A site built largely from loops asks a helical binder to match an irregular mixture of nonpolar side chains, charges and exposed backbone groups. Such was the problem posed by the fused toxin protein of Sistrurus catenatus edwardsii. All structures and outcomes described here were predicted by a model, and none was measured.

Target sequence: QDPPRFCSLPAETGECRGRIPRFYYNSASKQCEQFFYSGCGGNANNFETKDQCHYTCVEKPGVCPPRPQQQGQEGKNCENDWKCPGQQKCCRYRGKTECKDAVFEKFASTTRTPTSIGSTPVGSSVPT

Starting minibinder: SEREMRRELREYIRFLRRNERLLSEKDLAYVRRVERKLRRGRFTEKMVFQLEAISFFVKRKLQ

Predicted structure:
Amino acid sequence: QDPPRFCSLPAETGECRGRIPRFYYNSASKQCEQFFYSGCGGNANNFETKDQCHYTCVEKPGVCPPRPQQQGQEGKNCENDWKCPGQQKCCRYRGKTECKDAVFEKFASTTRTPTSIGSTPVGSSVPT
Amino acid sequence: SEREMRRELREYIRFLRRNERLLSEKDLAYVRRVERKLRRGRFTEKMVFQLEAISFFVKRKLQ
């Protein structure tokens, strides 16, 4: 599978003395899981919330648009969102998949997607 | 391979330096540290992945 490569970094606690709950992407389980971060060091596979981890490493934000008027016959070209360029999602229509621009809900619920995309990776601070 | 990692680091650094206004102080400092280490041939796979992450979020800001 092809989440961003930094999603495959190990959960790195760092060398400080804190015990801060954070989330990382576990490549083996393909899920975001909690770990305790020390407060310094570490790497980019470290998120403040599970949603941040999910929409960075598990799937792209947004939802697939309604089935298109014309059937895309480019067919089976994507296995997951990460096979699609940019912010496109891998959408399935009648057993076929293709990359489509995501659609965001019209505000019926709290969306973390439009404003929470691009959460700062923790490991971008000064590493050792 | 080491040659590929060096190429990737140069590409990330070029992109990130071009978009410095979008970087936090800490990210910019990290980029400059990697740049110095790259000039000395002392870089690691972790540095490649870290710059990839910074670039990933900068690209989301540009979209």
């Amino acid at each position: 599978q092809d989440p961003p490569r930094f999603c495959s970094l190990p959960a790195e606690t760092g060398e400080c003395r804190g015990r801060i709950p954070r989330f990382y992407y576990n490549s083996a389980s393909k899920q975001c899981e909690q770990f305790f971060y020390s407060g310094c060091g570490g790497n980019a596979n470290n998120f403040e919330t599970k949603d941040q981890c999910h929409y960075t490493c598990v799937e792209k934000p947004g939802v697939c648009p309604p089935r298109p008027q014309q059937q895309g016959q480019e067919g089976k070209n994507c296995e997951n969102d990460w096979k699609c360029p940019g912010q496109q999602k891998c959408c399935r229509y009648r057993g076929k998949t293709e990359c489509k621009d995501a659609v965001f809900e019209k505000f019926a619920s709290t969306t973390r997607t439009p404003t929470s995309i691009g959460s700062t990776p923790v490991g971008s601070s000064v590493p050792t | 391979s080491e040659r590929e990692m060096r190429r990737e680091l140069r590409e990330y650094i070029r992109f990130l330096r071009r978009n410095e206004r979008l970087l936090s102080e800490k990210d910019l400092a990290y980029v400059r540290r990697v740049e110095r280490k790259l000039r000395r041939g002392r870089f690691t796979e972790k540095m490649v992945f870290q710059l990839e992450a910074i670039s990933f979020f900068v690209k989301r800001k540009l979209q």

The 63-residue binder engaged mainly through its third helix. There F49, A53, F56 and F57 gathered around target F6, while K46 and E52 formed salt bridges with target E12 and R5, respectively.

## Variant 1: M5I and A53Y

In silico, the M5I/A53Y variant's affinity declined relative to the starting design. In helix 3, A53 had touched only target F6. Tyrosine also reached A44 and S119 through P121, but binder F57 lost its contact with F6, suggesting competition for space. Position 5, in helix 1, made no lasting contact either way.

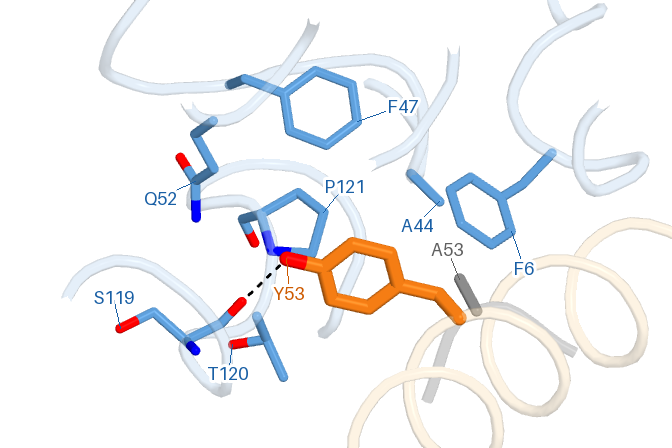
A53Y (old side chain gray, new orange) near target F6, A44 and S119 (blue). These views use one predicted model apiece and draw its polar contacts as dashes; the description keeps to bonds found in a majority of the models.

## Variant 2: F57T and R60F

F57T with R60F seemed to diminish predicted affinity sharply. In helix 3, F57 had rested against target F6, T56 and P121, and R60 had hydrogen-bonded to the backbone of target Y55. The variant could not be placed reliably, so blaming the lost ring or hydrogen-bond donor remained conjecture.

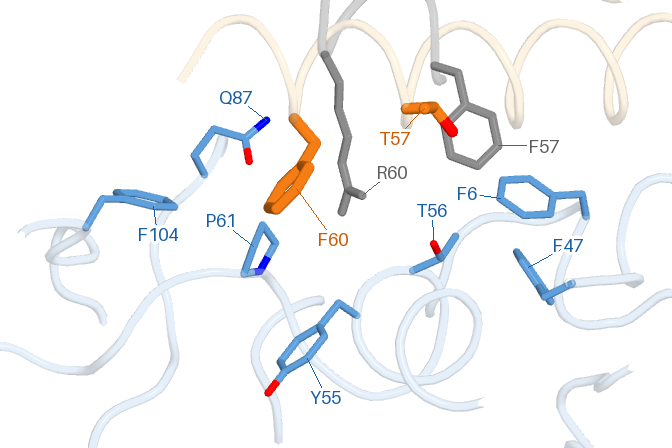
F57T and R60F near target F6, Y55 and T56.

## Variant 3: F49Y and F56W

Against the target, the F49Y/F56W form was predicted to perform worse than the running best. Both enlarged rings kept their partners around target F6, but the binder shifted: F57 left target F6 and T56, and R60 lost its backbone hydrogen bond. The added bulk may have been accommodated at these neighbors' expense.

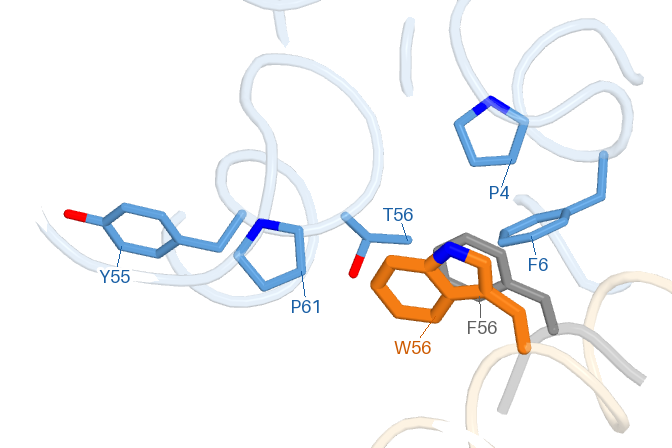
F56W near target P4, F6 and T56.

## Variant 4: Q63N

With Q63N, computed binding came out about equal to the running best. The shorter C-terminal residue still touched target Q87, and its backbone gained a hydrogen bond to target R112. The binder shifted, drawing F49 off target F6, and the edit was not kept.

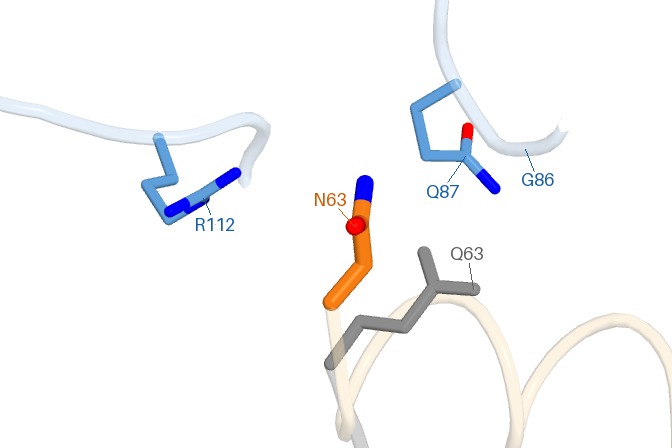
Q63N near target Q87 and R112.

## Variant 5: I54Y and R60N

The I54Y/R60N variant lost a little predicted affinity. Where I54 in helix 3 had grazed target S124, tyrosine lay against it and hydrogen-bonded to its backbone. N60, however, seemed too short to replace arginine's bond to target Y55, possibly offsetting any benefit.

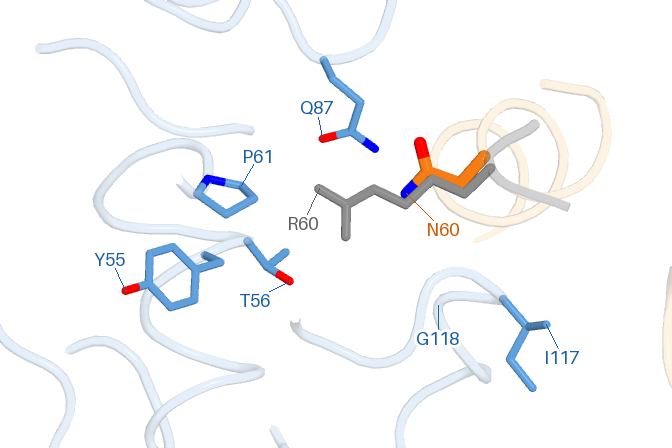
R60N near target Y55, T56 and P61.

## Variant 6: K46Y and F57T

As a result of K46Y and F57T, modelled affinity decreased. K46 had paired with target E12 and hydrogen-bonded to the G42 backbone. The edits removed both that charge and a ring beside target F6, but no dependable structure emerged to show which mattered.

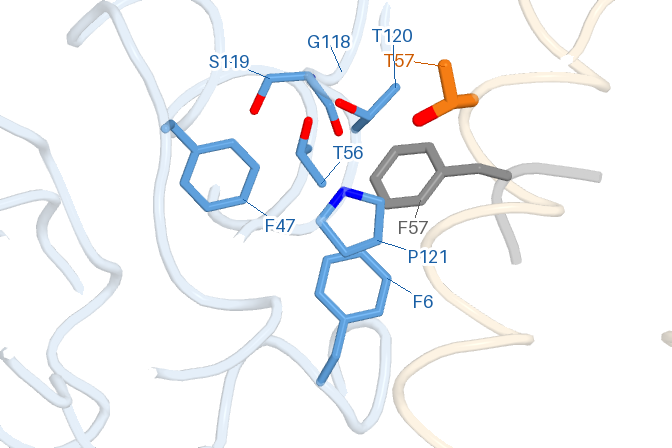
F57T near target F6, T56 and P121.

## Variant 7: Y12F and F49L

In silico, the Y12F/F49L variant's affinity improved over the running best, and both edits were carried forward. Removing the hydroxyl at position 12, in helix 1, cost a hydrogen bond to target R5. L49 kept target R5 and L9 but released F6. Leucine may have fitted more comfortably, although the contacts did not explain the gain and neither edit was tested alone.

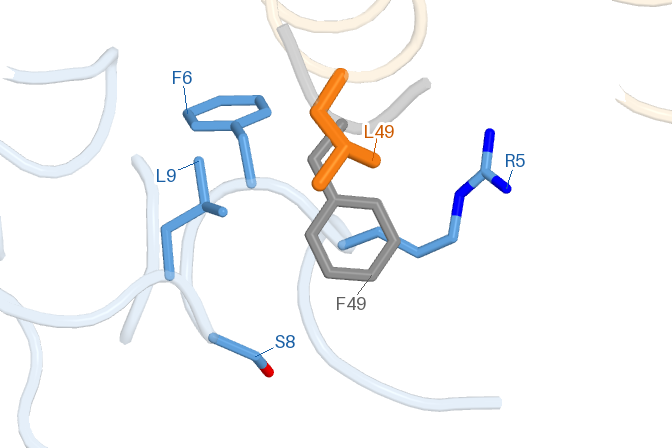
F49L near target R5, F6 and L9.

## Variant 8: L49Y and F56W

L49Y with F56W appeared to diminish computed affinity greatly. L49 had lain against target R5 and L9, and F56 against target P4, F6 and T56. Two larger side chains plausibly overfilled this face, though the variant's placement was too uncertain to tell.

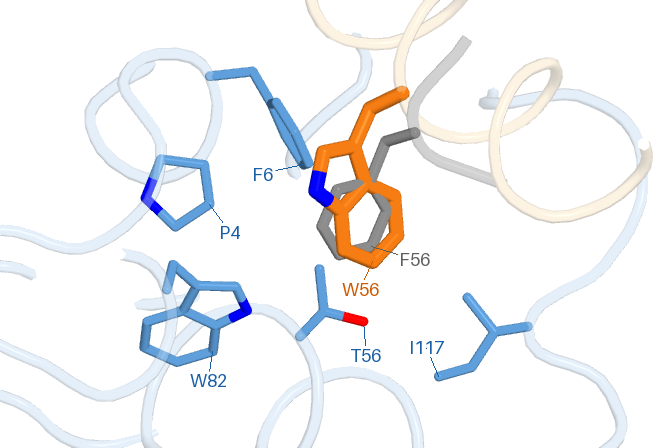
F56W near target P4, F6, T56 and W82.

## Variant 9: K46W and A53Y

The K46W/A53Y form was predicted to perform far worse than the running best. Tryptophan removed the charge facing target E12, and tyrosine replaced a methyl group tucked against target F6 and P121. Without a trustworthy arrangement, lost charge pairing and crowding were only possible causes.

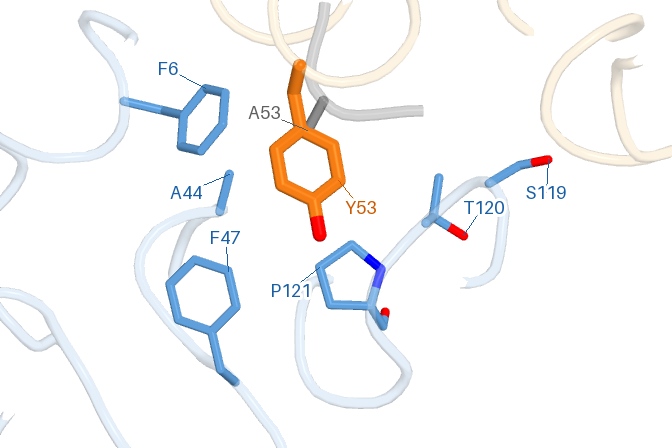
A53Y near target F6, A44 and P121.

## Variant 10: E2A and Q50I

With E2A and Q50I, modelled binding came out much weaker. In the running best, Q50 of helix 3 touched target G123 and hydrogen-bonded to S124. Isoleucine met only target V126, and binder E52 lost its bond to the backbone of target R5. Branching close to the helix may have fitted poorly. Position 2, in helix 1, stayed outside the interface.

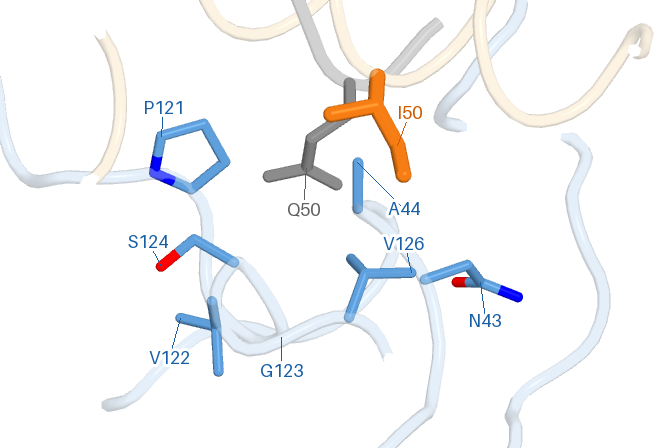
Q50I near target G123, S124 and V126.

## Variant 11: L23V and Q50M

The L23V/Q50M variant gained predicted affinity and became the running best. Methionine gave up glutamine's hydrogen bond and settled against target N43 and A44. Its flexible, unbranched chain perhaps reached a surface that isoleucine could not. Binder loop position 23 had no persistent target contact, but a contribution from it could not be excluded.

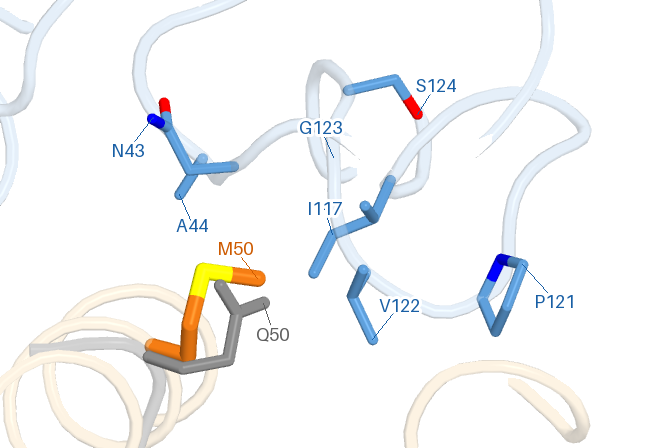
Q50M near target N43, A44 and S124.

## Variant 12: M47N

As a result of M47N, computed affinity increased, and the edit was retained. Neither residue at this helix 3 position touched the target consistently, so direct contacts offered no explanation. A polar amide may simply have suited a solvent-facing position better.

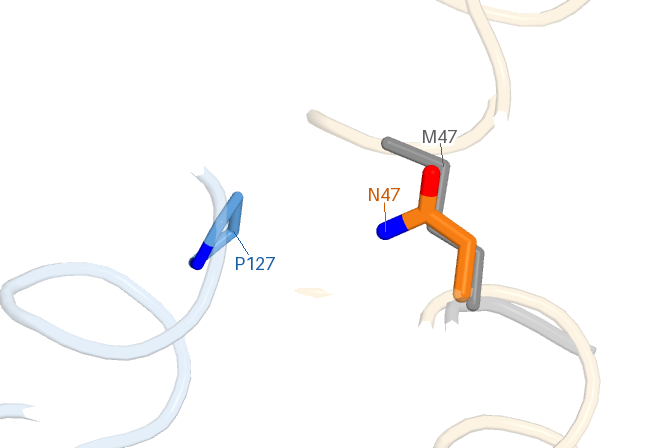
M47N shown with target P127.

## Variant 13: F57L

In silico, the F57L variant's affinity fell below that of the running best. Phenylalanine had spanned target F6, T56 and P114; leucine kept P114 and turned toward S116 and I117. Farther along the helix, binder K46 lost its salt bridge, so the cost may have arisen beyond the edited site.

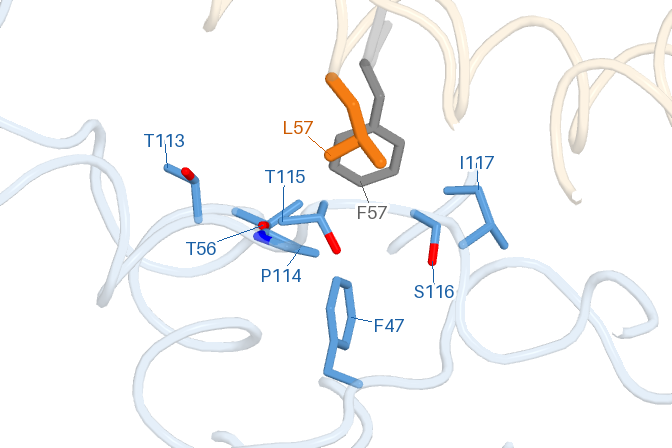
F57L near target T56, P114, S116 and I117.

## Variant 14: K26I and F56W

K26I with F56W seemed to reduce predicted affinity severely. In helix 2, I26 touched target P121 and G123 but lacked lysine's hydrogen bond to the I117 backbone. W56 exchanged target T56 for W82, and the binder moved. Tryptophan again looked too bulky, although its effect was not isolated.

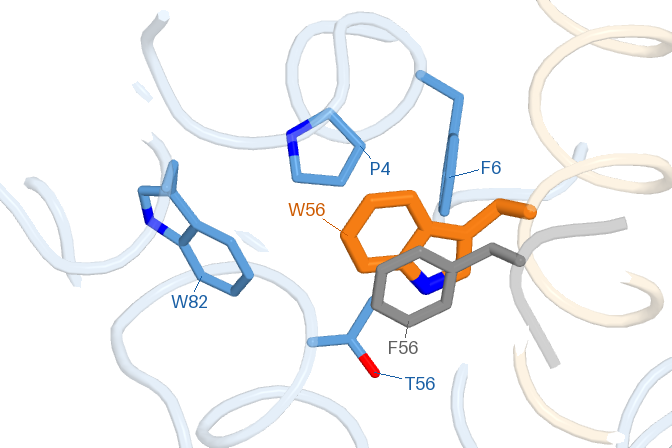
F56W near target F6, T56 and W82.

## Variant 15: F57Y

Against the target, the F57Y form was predicted to perform on a par with the running best, and was not adopted. In a shifted complex, tyrosine met target T115 instead of F6, T56 and P114, so those contacts appeared replaceable. Unlike leucine, it left the salt bridge of binder K46 intact.

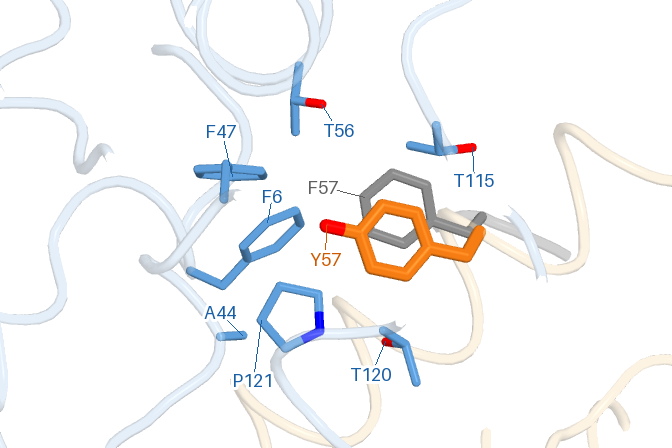
F57Y near target F6, T56 and T115.

## Variant 16: K46F and R60Q

With K46F and R60Q, computed binding came out weaker than for the running best. F46 lay against target L9 and N43 but could not pair with E12, while Q60 lost arginine's hold on target Y55 and P61. Nonpolar contact apparently failed to compensate for polar links lost at both ends of helix 3.

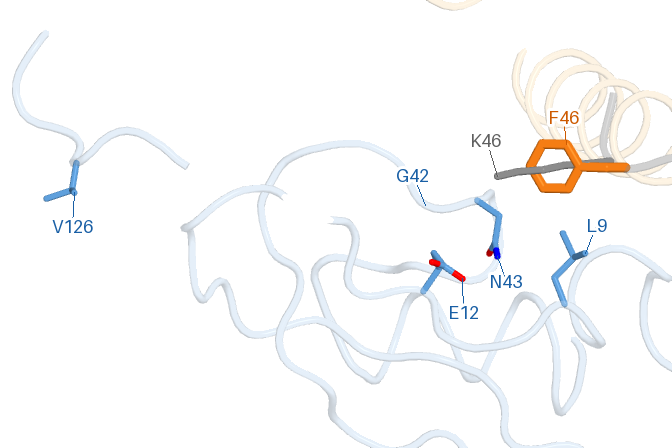
K46F near target L9, E12 and N43.

## Variant 17: K26G and K46M

The K26G/K46M variant lost modelled affinity. Methionine, roughly lysine's shape without its charge, touched target L9 but abandoned E12, G42 and N43. G26 forfeited the hydrogen bond to target I117 and may also have loosened helix 2. Either edit could have accounted for the decline.

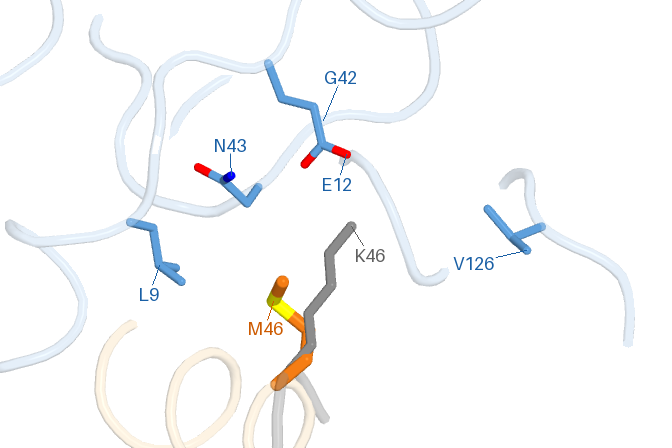
K46M near target L9, E12 and G42.

## Variant 18: F12E

After F12E, predicted affinity held, and the running best was unchanged. F12 had only brushed target R5, and glutamate formed no lasting contact despite its complementary charge. Binder E8 and E52 already paired with that arginine, perhaps leaving little for a third carboxylate to add.

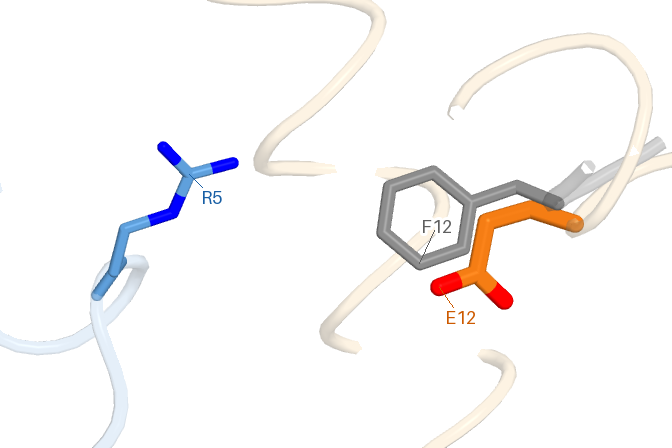
F12E shown with target R5.

## Variant 19: Y30I

In silico, the Y30I variant's affinity declined. The helix 2 tyrosine had covered target V126 and P127, whereas isoleucine met T120 and S124. The binder shifted, and its K46 and E52 lost their hydrogen bonds to the target backbone. Aromatic rings associate well with proline, and this one may have helped orient the binder.

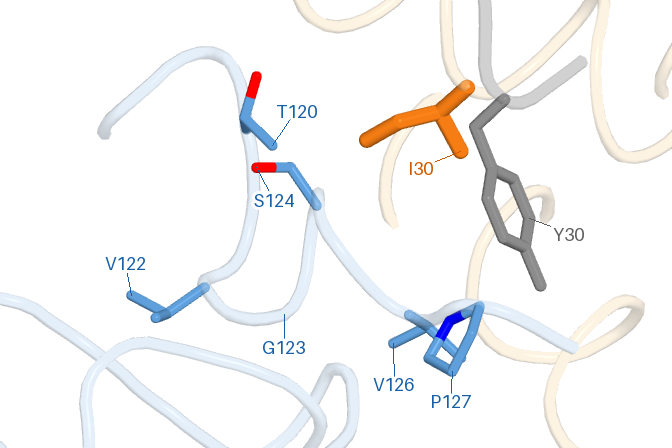
Y30I near target T120, S124, V126 and P127.

## The resulting design

The best design overall was variant 12: SEREMRRELREFIRFLRRNERLVSEKDLAYVRRVERKLRRGRFTEKNVLMLEAISFFVKRKLQ

It carried Y12F, L23V, M47N, F49L and Q50M, and was predicted to bind far better than the starting design, with moderate confidence in the modelled interface.

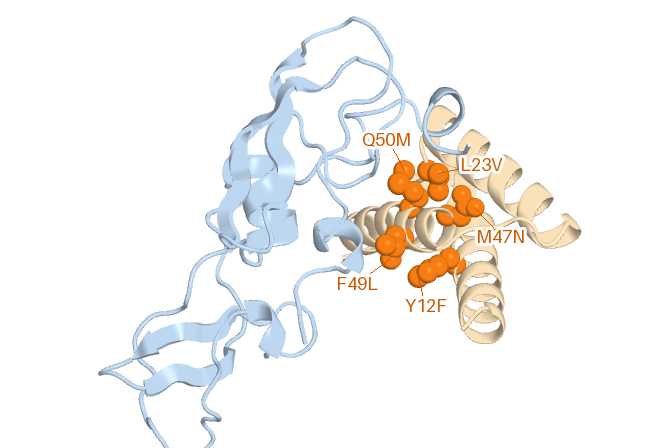
The final complex, with the target pale blue, the binder pale orange and the changed side chains as orange spheres.

## What the site favored

The predictions favored a nonpolar face of moderate bulk on binder helix 3: leucine at 49 against target R5 and L9, flexible methionine at 50 against target N43 and A44, and alanine at 53 with phenylalanines at 56 and 57 around target F6. Position 57 tolerated tyrosine better than leucine, and asparagine was preferred to methionine at the noncontacting position 47.

Charged binder residues framed this face, with K46 meeting target E12, E8 and E52 meeting target R5, and R60 reaching the backbone of target Y55, although those two glutamates were never varied. On helix 2, aromatic Y30 was favored beside target P127.

The predictions argued against isoleucine at binder position 30. They also disfavored isoleucine at 50, tyrosine at 49 or 53, tryptophan at 56, threonine at 57, and replacing K26, K46 or R60 with neutral residues, though these cautions rested on paired edits.